# A nanobody against a Clostridium molybdopterin-binding protein

The surface covered by this nanobody lay on a molybdopterin-binding protein from Clostridium, or possibly one domain of it. Helices, a strand and loops met there, placing tyrosine and other hydrophobic side chains beside several acidic ones.

Target sequence: MYKACVIVISDKGYTGEEEDIMGKYLVDLLRKNKFDITAYTIVPEIKDIFKRFLIKCCDEYGVELVVTVNSNSLGREVDDGISIFDEGMTIFKERLDLINKKNLDLGVRGETLIVNVDNTEEIEIDIVKEAIKSIKE

Starting nanobody: DVQLVESGGGVVQPGGSLRLSCVASGYQTLTPFGGWYRQAPGKEREKVAHIMTMKDPGYADSAKGRFTISRDESKNTVYLQMNSLRPEDTAAYYCRASIDSWVLIYWGQGTLVTVSS

Co-folded model of the target and the binder:
């Protein structure tokens, strides 16, 4: 059973002005697919706070998967935050691209797969599990 | 136990002012998020104002221009200054804030504000 975190980046979710529908959906989806959810967290749209919790999930909690949900503008900043990933990420991306026919927004830190989705994207769980296996090899 | 303690509610005439305060109990630190919410009888709870580090404060339309949220880090306190109060501002007011981290968020027990002539 793989461990996972879900991190939602939303000011209105954080303040409680809006219900977090996508994050809750992902938690349920991952549980149904045999993931143990170590943390589900909503953070404000502040890059340094998001990076801090992402690193905590990868390095401290040691989960196999982190799924992040963001707005379009902060989502691009998350991609720029790939600089916190390991140097081998280009090689893993080529291998993941062979598996990832939908070109999912993927990153790797250590043995943790990071999948970024916006509020409208679907996750192909079988592709994610295959990518996790590929990282461990 | 960690608790948020609100104070400053009361009865005031229309056009009056009140200052609400919210402080964490004991040695706990109010951290980068704080907000004030209210619930009038028979209505749903609504945000009035929020403040967080590194961003401008946010206000509900009903509060803009009359209410000011602020934070005093030296006193671990989040304030709501309410001016030009109206009868429709009558509600229970609740503090919601993060304590010691961005992710641990708590509610206070509430303080009553009544605006009547």
């Amino acid at each position: 059973m793989y461990k996972a975190c879900v991190i939602v980046i939303s000011d209105k979710g954080y303040t409680g002005e809006e219900e977090d529908i996508m994050g809750k959906y992902l938690v349920d989806l991952l549980r149904k697919n045999k993931f143990d959810i170590t943390a589900y967290t909503i953070v404000p749209e502040i890059k340094d706070i998001f990076k801090r919790f992402l690193i905590k999930c990868c390095d401290e909690y040691g989960v196999e998967l982190v799924v992040t949900v963001n707005s379009n503008s902060l989502g691009r900043e998350v991609d720029d935050g790939i600089s916190i990933f390991d140097e081998g990420m280009t090689i893993f991306k080529e291998r993941l691209d062979l598996i990832n026919k939908k070109n999912l927004d993927l990153g790797v830190r250590g043995e943790t797969l990071i999948v970024n989705v916006d509020n409208t994207e679907e996750i192909e769980i079988d592709i994610v599990k295959e990518a996790i296996k590929s990282i461990k090899e | 136990d960690v608790q948020l303690v609100e104070s400053g509610g009361g009865v005031v005439q229309p056009g009056g002012s009140l200052r609400l305060s919210c402080v964490a109990s004991g040695y706990q630190t109010l951290t980068p998020f704080g907000g004030w919410y209210r619930q009038a009888p028979g209505k749903e709870r609504e945000k009035v104002a929020h403040i967080m580090t590194m961003k401008d404060p946010g206000y509900a339309d009903s509060a803009k221009g009359r209410f000011t949220i602020s934070r005093d880090e030296s006193k671990n306190t989040v304030y709501l200054q309410m001016n030009s109060l109206r009868p429709e501002d009558t509600a229970a007011y609740y503090c919601r804030a993060s304590i010691d981290s961005w992710v641990l968020i708590y509610w206070g027990q509430g303080t009553l504000v009544t605006v009547s002539s």

All structures and outcomes described here came from computational predictions assessed at the interface, not from measurements. Residues are numbered sequentially along each chain, without an antibody numbering scheme. Each design made one substitution in the current lead, the best design up to that point, and was compared with it.

## CDR1 and CDR2

The first design made the substitution F33→W in CDR1, where phenylalanine had rested against the target's Y14 and T15. The modelled interaction became much weaker, and the starting design remained the lead. The variant could not be placed reliably on the target, perhaps because the larger indole did not fit the space occupied by the phenyl ring.

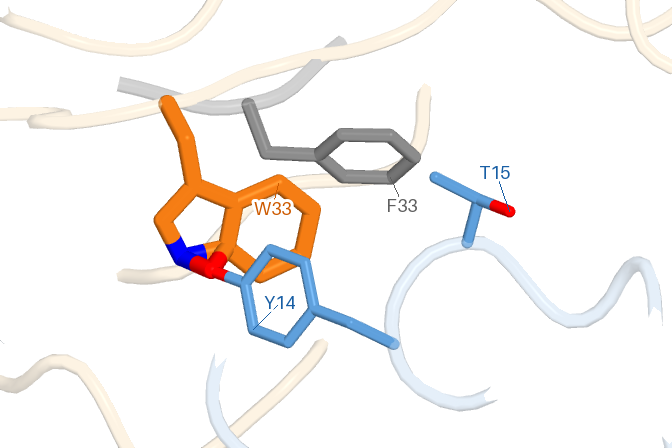
F33→W beside the target's Y14 and T15, with the old side chain in gray, the new one in orange and target residues in blue. In every panel, a dashed line is a polar contact in that particular model; the text counts only contacts that most of the models share.

In CDR2, G58→D replaced a glycine that had no consistent contact with the target. This was expected to enhance affinity, and the design became the current lead. The aspartate lay near the target's E17, a pairing of like charges that could hardly explain the gain.

Other contacts shifted, however. The binder's P32 now met the target's I46 and I49, and its H50 met E17. Meanwhile, binder Y37 lost its hydrogen bond to the backbone of target T15, and binder K47 and M54 stopped packing against E17 and I46, respectively. The benefit may have come from this reseating.

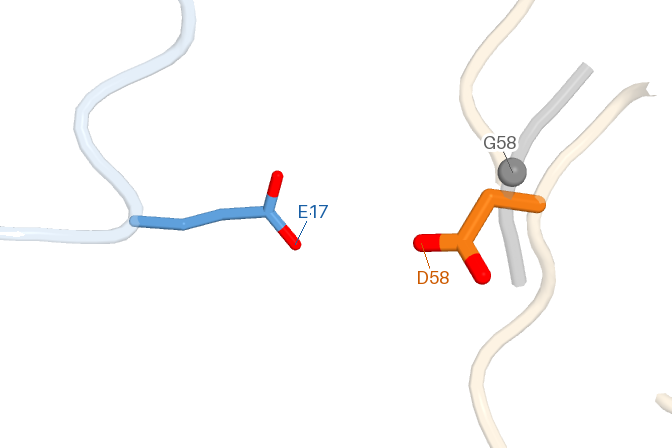
G58→D, shown with the target's E17.

The next design, M54→D, changed a CDR2 methionine that by then made no steady contact. The modelled interaction grew stronger, and the substitution was carried forward. Aspartate made no lasting contact either, so the contacts offered no explanation, although a polar residue may have suited this loop position better.

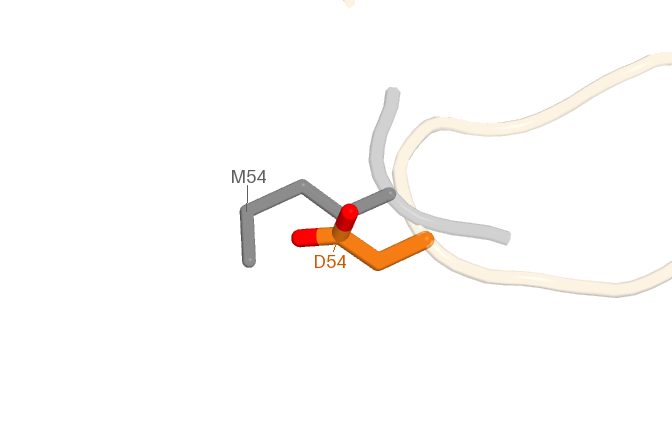
M54→D, with no target residue close enough to be drawn.

## CDR3 and the CDR2 lysine

S98→G removed a CDR3 side chain that only grazed the target's Y14. Predicted affinity fell sharply, and the substitution was discarded. No dependable binding arrangement emerged. So slight a contact could not account for the loss, but glycine may have made the loop too flexible.

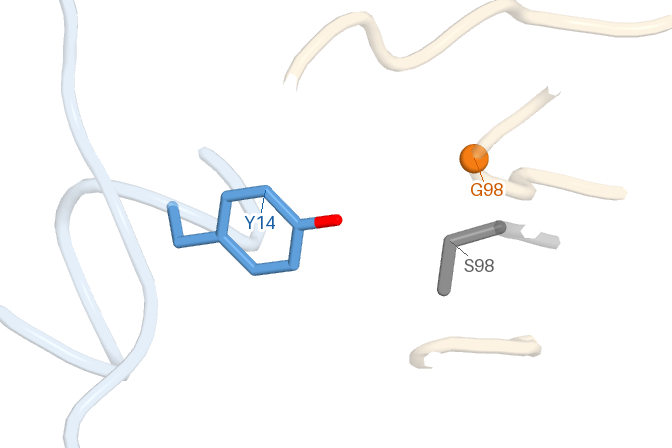
S98→G, shown with the target's Y14.

The binder's K55 lay against the target's D11 and formed a salt bridge with it. The substitution K55→G was expected to reduce affinity greatly, so lysine stayed. The position of the bound variant was uncertain. Glycine had neither the reach nor the charge to pair with D11, which suggested that the salt bridge helped to anchor CDR2.

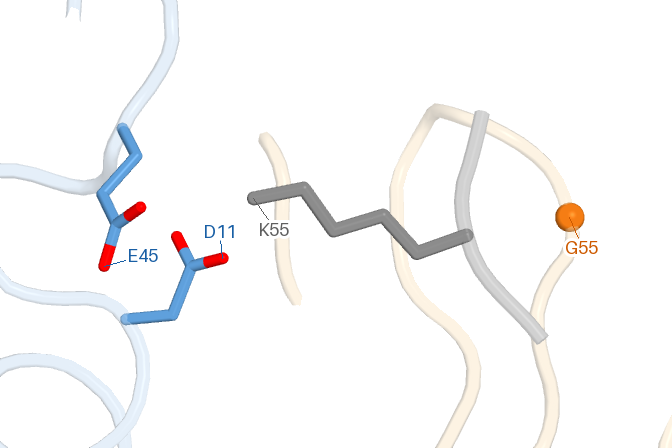
K55→G laid onto the earlier design's pose, with the target's D11 and E45.

With S98→F, an aromatic ring replaced the serine that brushed the target's Y14. The modelled interaction was far weaker, and the lead was unchanged. This variant also lacked a reliable placement. Since both removing and enlarging the side chain had been costly, serine may have helped to shape CDR3 in a confined space.

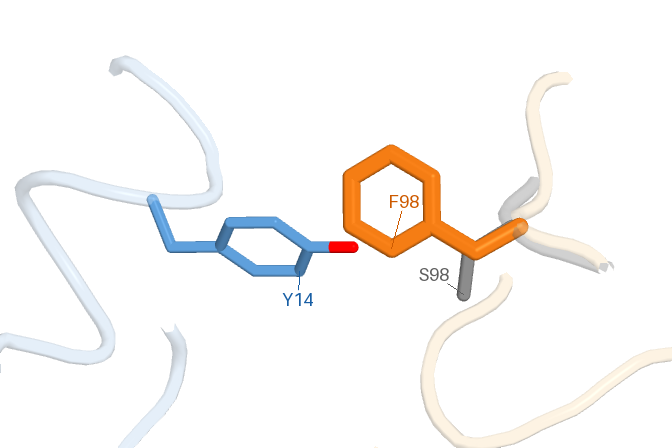
S98→F laid onto the earlier design's pose, beside the target's Y14.

W102→E altered a CDR3 tryptophan that, in the current lead, packed against the target's R52, F53 and K56 and hydrogen-bonded to Y14 through its own backbone. Expected affinity was essentially unchanged, and tryptophan was retained. Glutamate kept only a glancing contact with Y14. The contacts did not explain why losing so much packing cost so little.

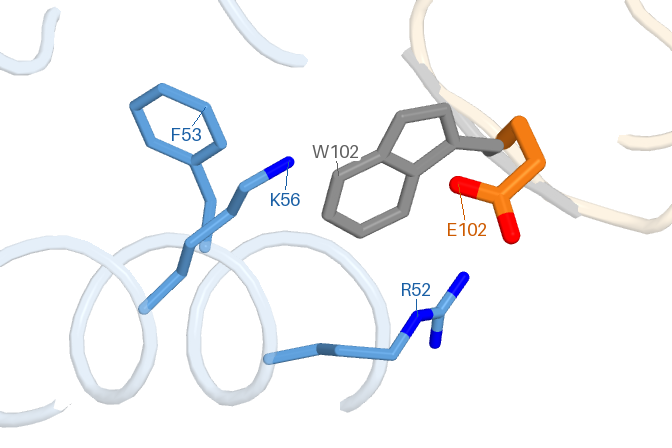
W102→E, shown with the target's R52, F53 and K56.

## The patch around the target's Y14 and T15

The binder's M52, in CDR2, touched the target's Y14 and P44 before the substitution M52→F. The modelled interaction strengthened, making this design the current lead. Phenylalanine kept those contacts and also reached the target's D11 and T15. Its broad, rigid ring probably covered the patch more fully than the flexible methionine had.

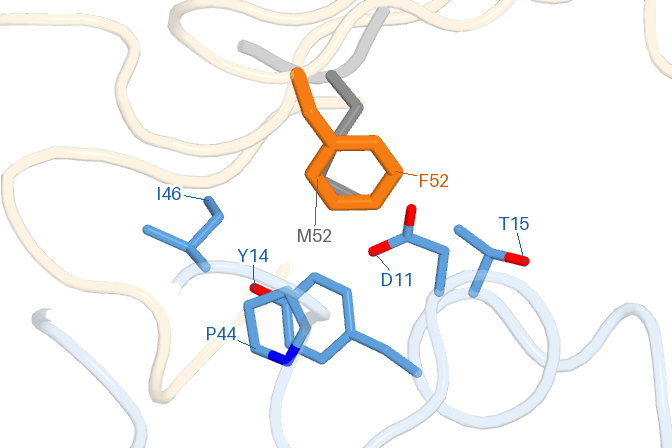
M52→F among the target's D11, Y14, T15, P44 and I46.

D56→R reversed the charge of a CDR2 residue that had no regular partner on the target. A large reduction in affinity was expected, and aspartate was kept. Arginine found no partner either, while the binder's W102 lost its packing against the target's Y14, T41 and V43. The effect appeared indirect, possibly through a change in loop shape or binding angle.

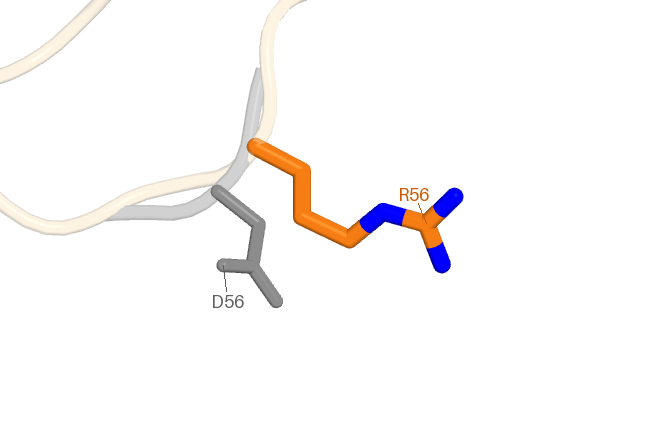
D56→R, with no target residue near enough to be drawn.

W102→Y was made in a lead whose tryptophan lay across the target's Y14, T41, V43, P44, I49 and F53, with its backbone hydrogen-bonded to Y14. The modelled interaction weakened, and the design was set aside. Tyrosine only skimmed Y14, and the backbone hydrogen bond passed to the binder's V103. The lost packing probably mattered in this lead. Glutamate had been tolerated when tryptophan sat differently, so the value of the indole seemed to depend on its seating.

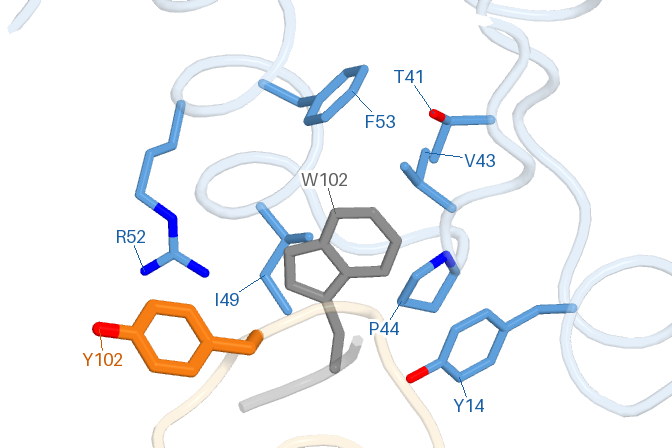
W102→Y, shown with the target's Y14, T41, V43, P44, I49, R52 and F53.

F33→L put a branched aliphatic side chain in place of the ring lying on the target's Y14 and T15. It was expected to reduce affinity severely and was not adopted. The prediction did not settle on a trustworthy complex. Together with the tryptophan result, this suggested that the site favored both the size and the flat shape of phenylalanine.

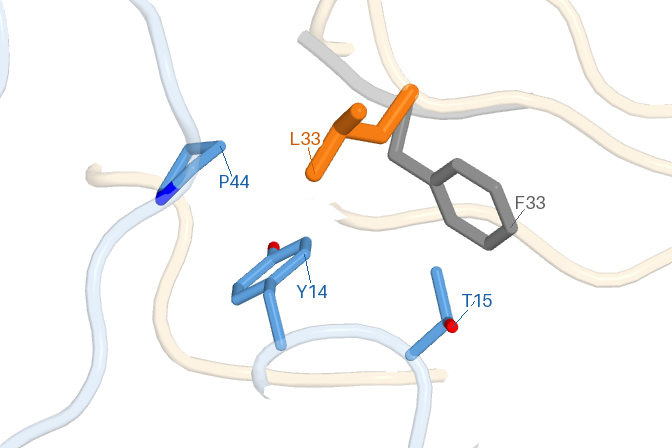
F33→L laid onto the earlier design's pose, with the target's Y14, T15 and P44.

The substitution F52→E exchanged the binder's ring against target D11, Y14, T15 and P44 for a carboxylate. The modelled interaction became far weaker, so phenylalanine remained. No convincing bound arrangement was found. Glutamate would have brought negative charge near D11 while giving up the nonpolar surface that both methionine and phenylalanine supplied.

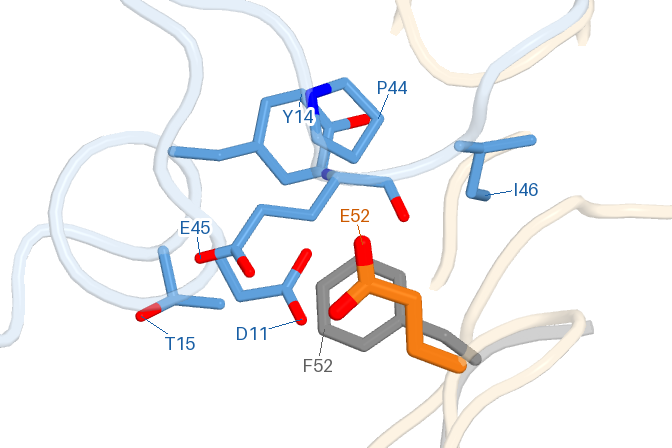
F52→E laid onto the earlier design's pose, among the target's D11, Y14, T15, P44, E45 and I46.

In CDR2, H50→Y replaced a histidine that packed against the target's T15 and E17 and hydrogen-bonded to E17. Predicted affinity stayed about level, and the lead kept histidine. Tyrosine reproduced those contacts, suggesting that either polar ring could serve.

Elsewhere, binder F52 gained contact with target I46, and binder S101 and W102 engaged target R52. Binder K47 lost its packing on E17, and W102 lost its packing and hydrogen bond with Y14. These gains and losses may have offset each other.

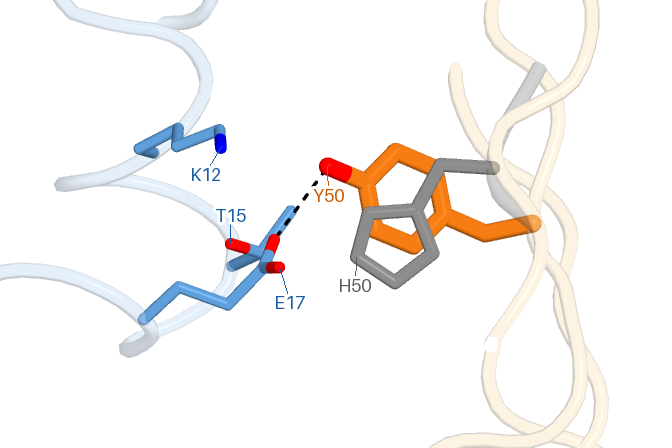
H50→Y, shown with the target's K12, T15 and E17.

## The rim of the patch and its supporting residues

K55→G was then made in the lead containing F52, where lysine formed a salt bridge with the target's D11 and a hydrogen bond to the backbone of E45. The modelled interaction was again much weaker, and lysine stayed. The variant could not be positioned with confidence. The added packing from F52 apparently did not compensate for losing these polar links.

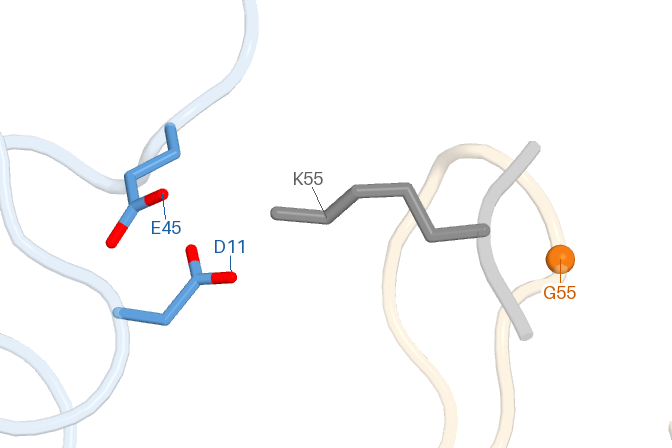
K55→G laid onto the earlier design's pose, near the target's D11 and E45.

P32→Q changed the CDR1 proline resting on the target's I46 and I49. The substitution was expected to reduce affinity markedly and was dropped. Glutamine still touched both isoleucines and added a hydrogen bond to the target's Y14. However, the binder's W102 lost its packing on Y14 and T41, and V103 took over its backbone hydrogen bond to Y14. The new polar contact may have come at the expense of proline's rigidity and the seating of CDR3.

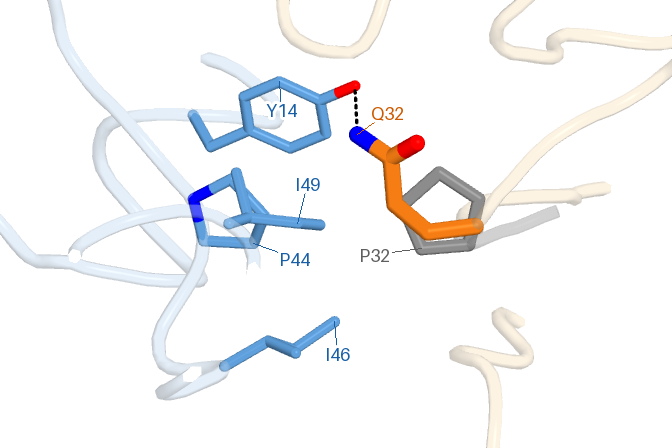
P32→Q, shown with the target's Y14, P44, I46 and I49.

At the base of CDR3, R96→T shortened a side chain that hydrogen-bonded to the backbone of the target's T15. Predicted affinity dropped steeply, and arginine was retained. The variant had no well-defined placement, and threonine was probably too short to reach the same backbone group.

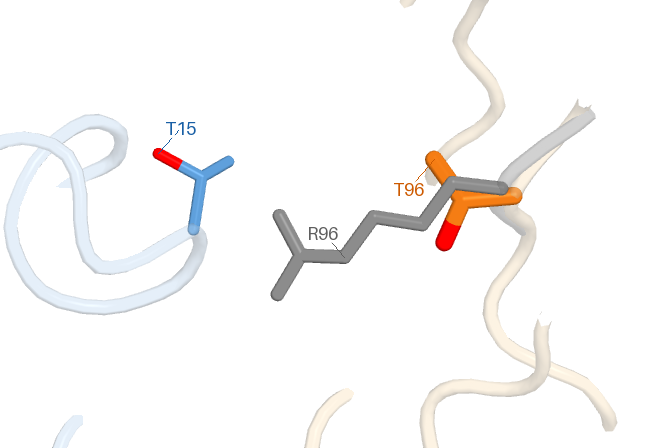
R96→T laid onto the earlier design's pose, with the target's T15.

S98→L introduced a hydrophobic side chain where the binder's serine lightly touched the target's Y14. The modelled interaction weakened greatly, leaving the lead as it was. As with glycine and phenylalanine, no credible bound arrangement resulted. All three outcomes were consistent with a structural role for a small polar side chain, though the target contacts could not establish one.

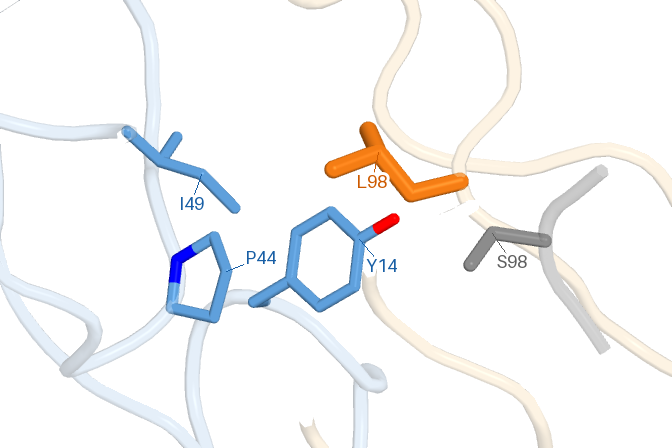
S98→L, shown with the target's Y14, P44 and I49.

## The complete interface

The best design overall carried G58→D, M54→D and M52→F. Its modelled interaction was far stronger than that of the starting nanobody, although the predicted interface was only moderately confident.

Final nanobody: DVQLVESGGGVVQPGGSLRLSCVASGYQTLTPFGGWYRQAPGKEREKVAHIFTDKDPDYADSAKGRFTISRDESKNTVYLQMNSLRPEDTAAYYCRASIDSWVLIYWGQGTLVTVSS

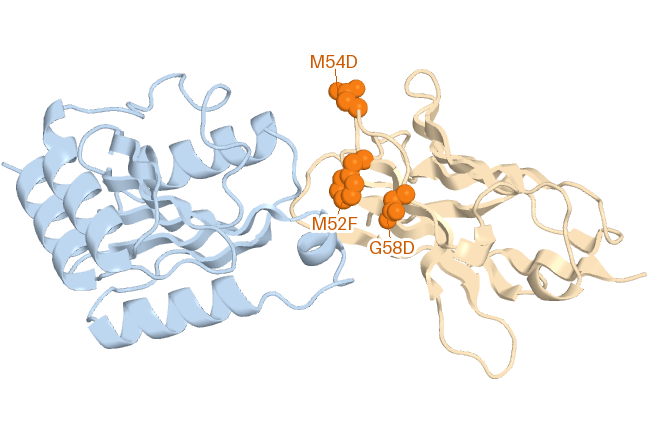
The whole final complex, with the target in pale blue, the binder in pale orange and side chains that differ from the start as orange spheres.

The predictions favored aromatic packing around the target's Y14, T15 and P44, supplied by phenylalanines at binder positions 33 and 52. Tryptophan at 102 extended this cover toward the target's F53, though its contribution varied with the lead, and proline at 32 suited the target's I46 and I49.

Around that core, they favored long basic side chains: binder K55 for the target's D11 and E45 backbone, and binder R96 for the T15 backbone. The target's E17 paired with binder K47, which was never varied, and accepted a hydrogen bond from histidine or tyrosine at 50. Serine at 98 and aspartates at 54, 56 and 58 were preferred to the alternatives tried, apparently for indirect reasons.

The changes to avoid, by these predictions, were resizing the binder's F33, placing an acid at 52, shortening K55 or R96, putting arginine at 56, and replacing P32 or S98, which may have held the binding loops in shape.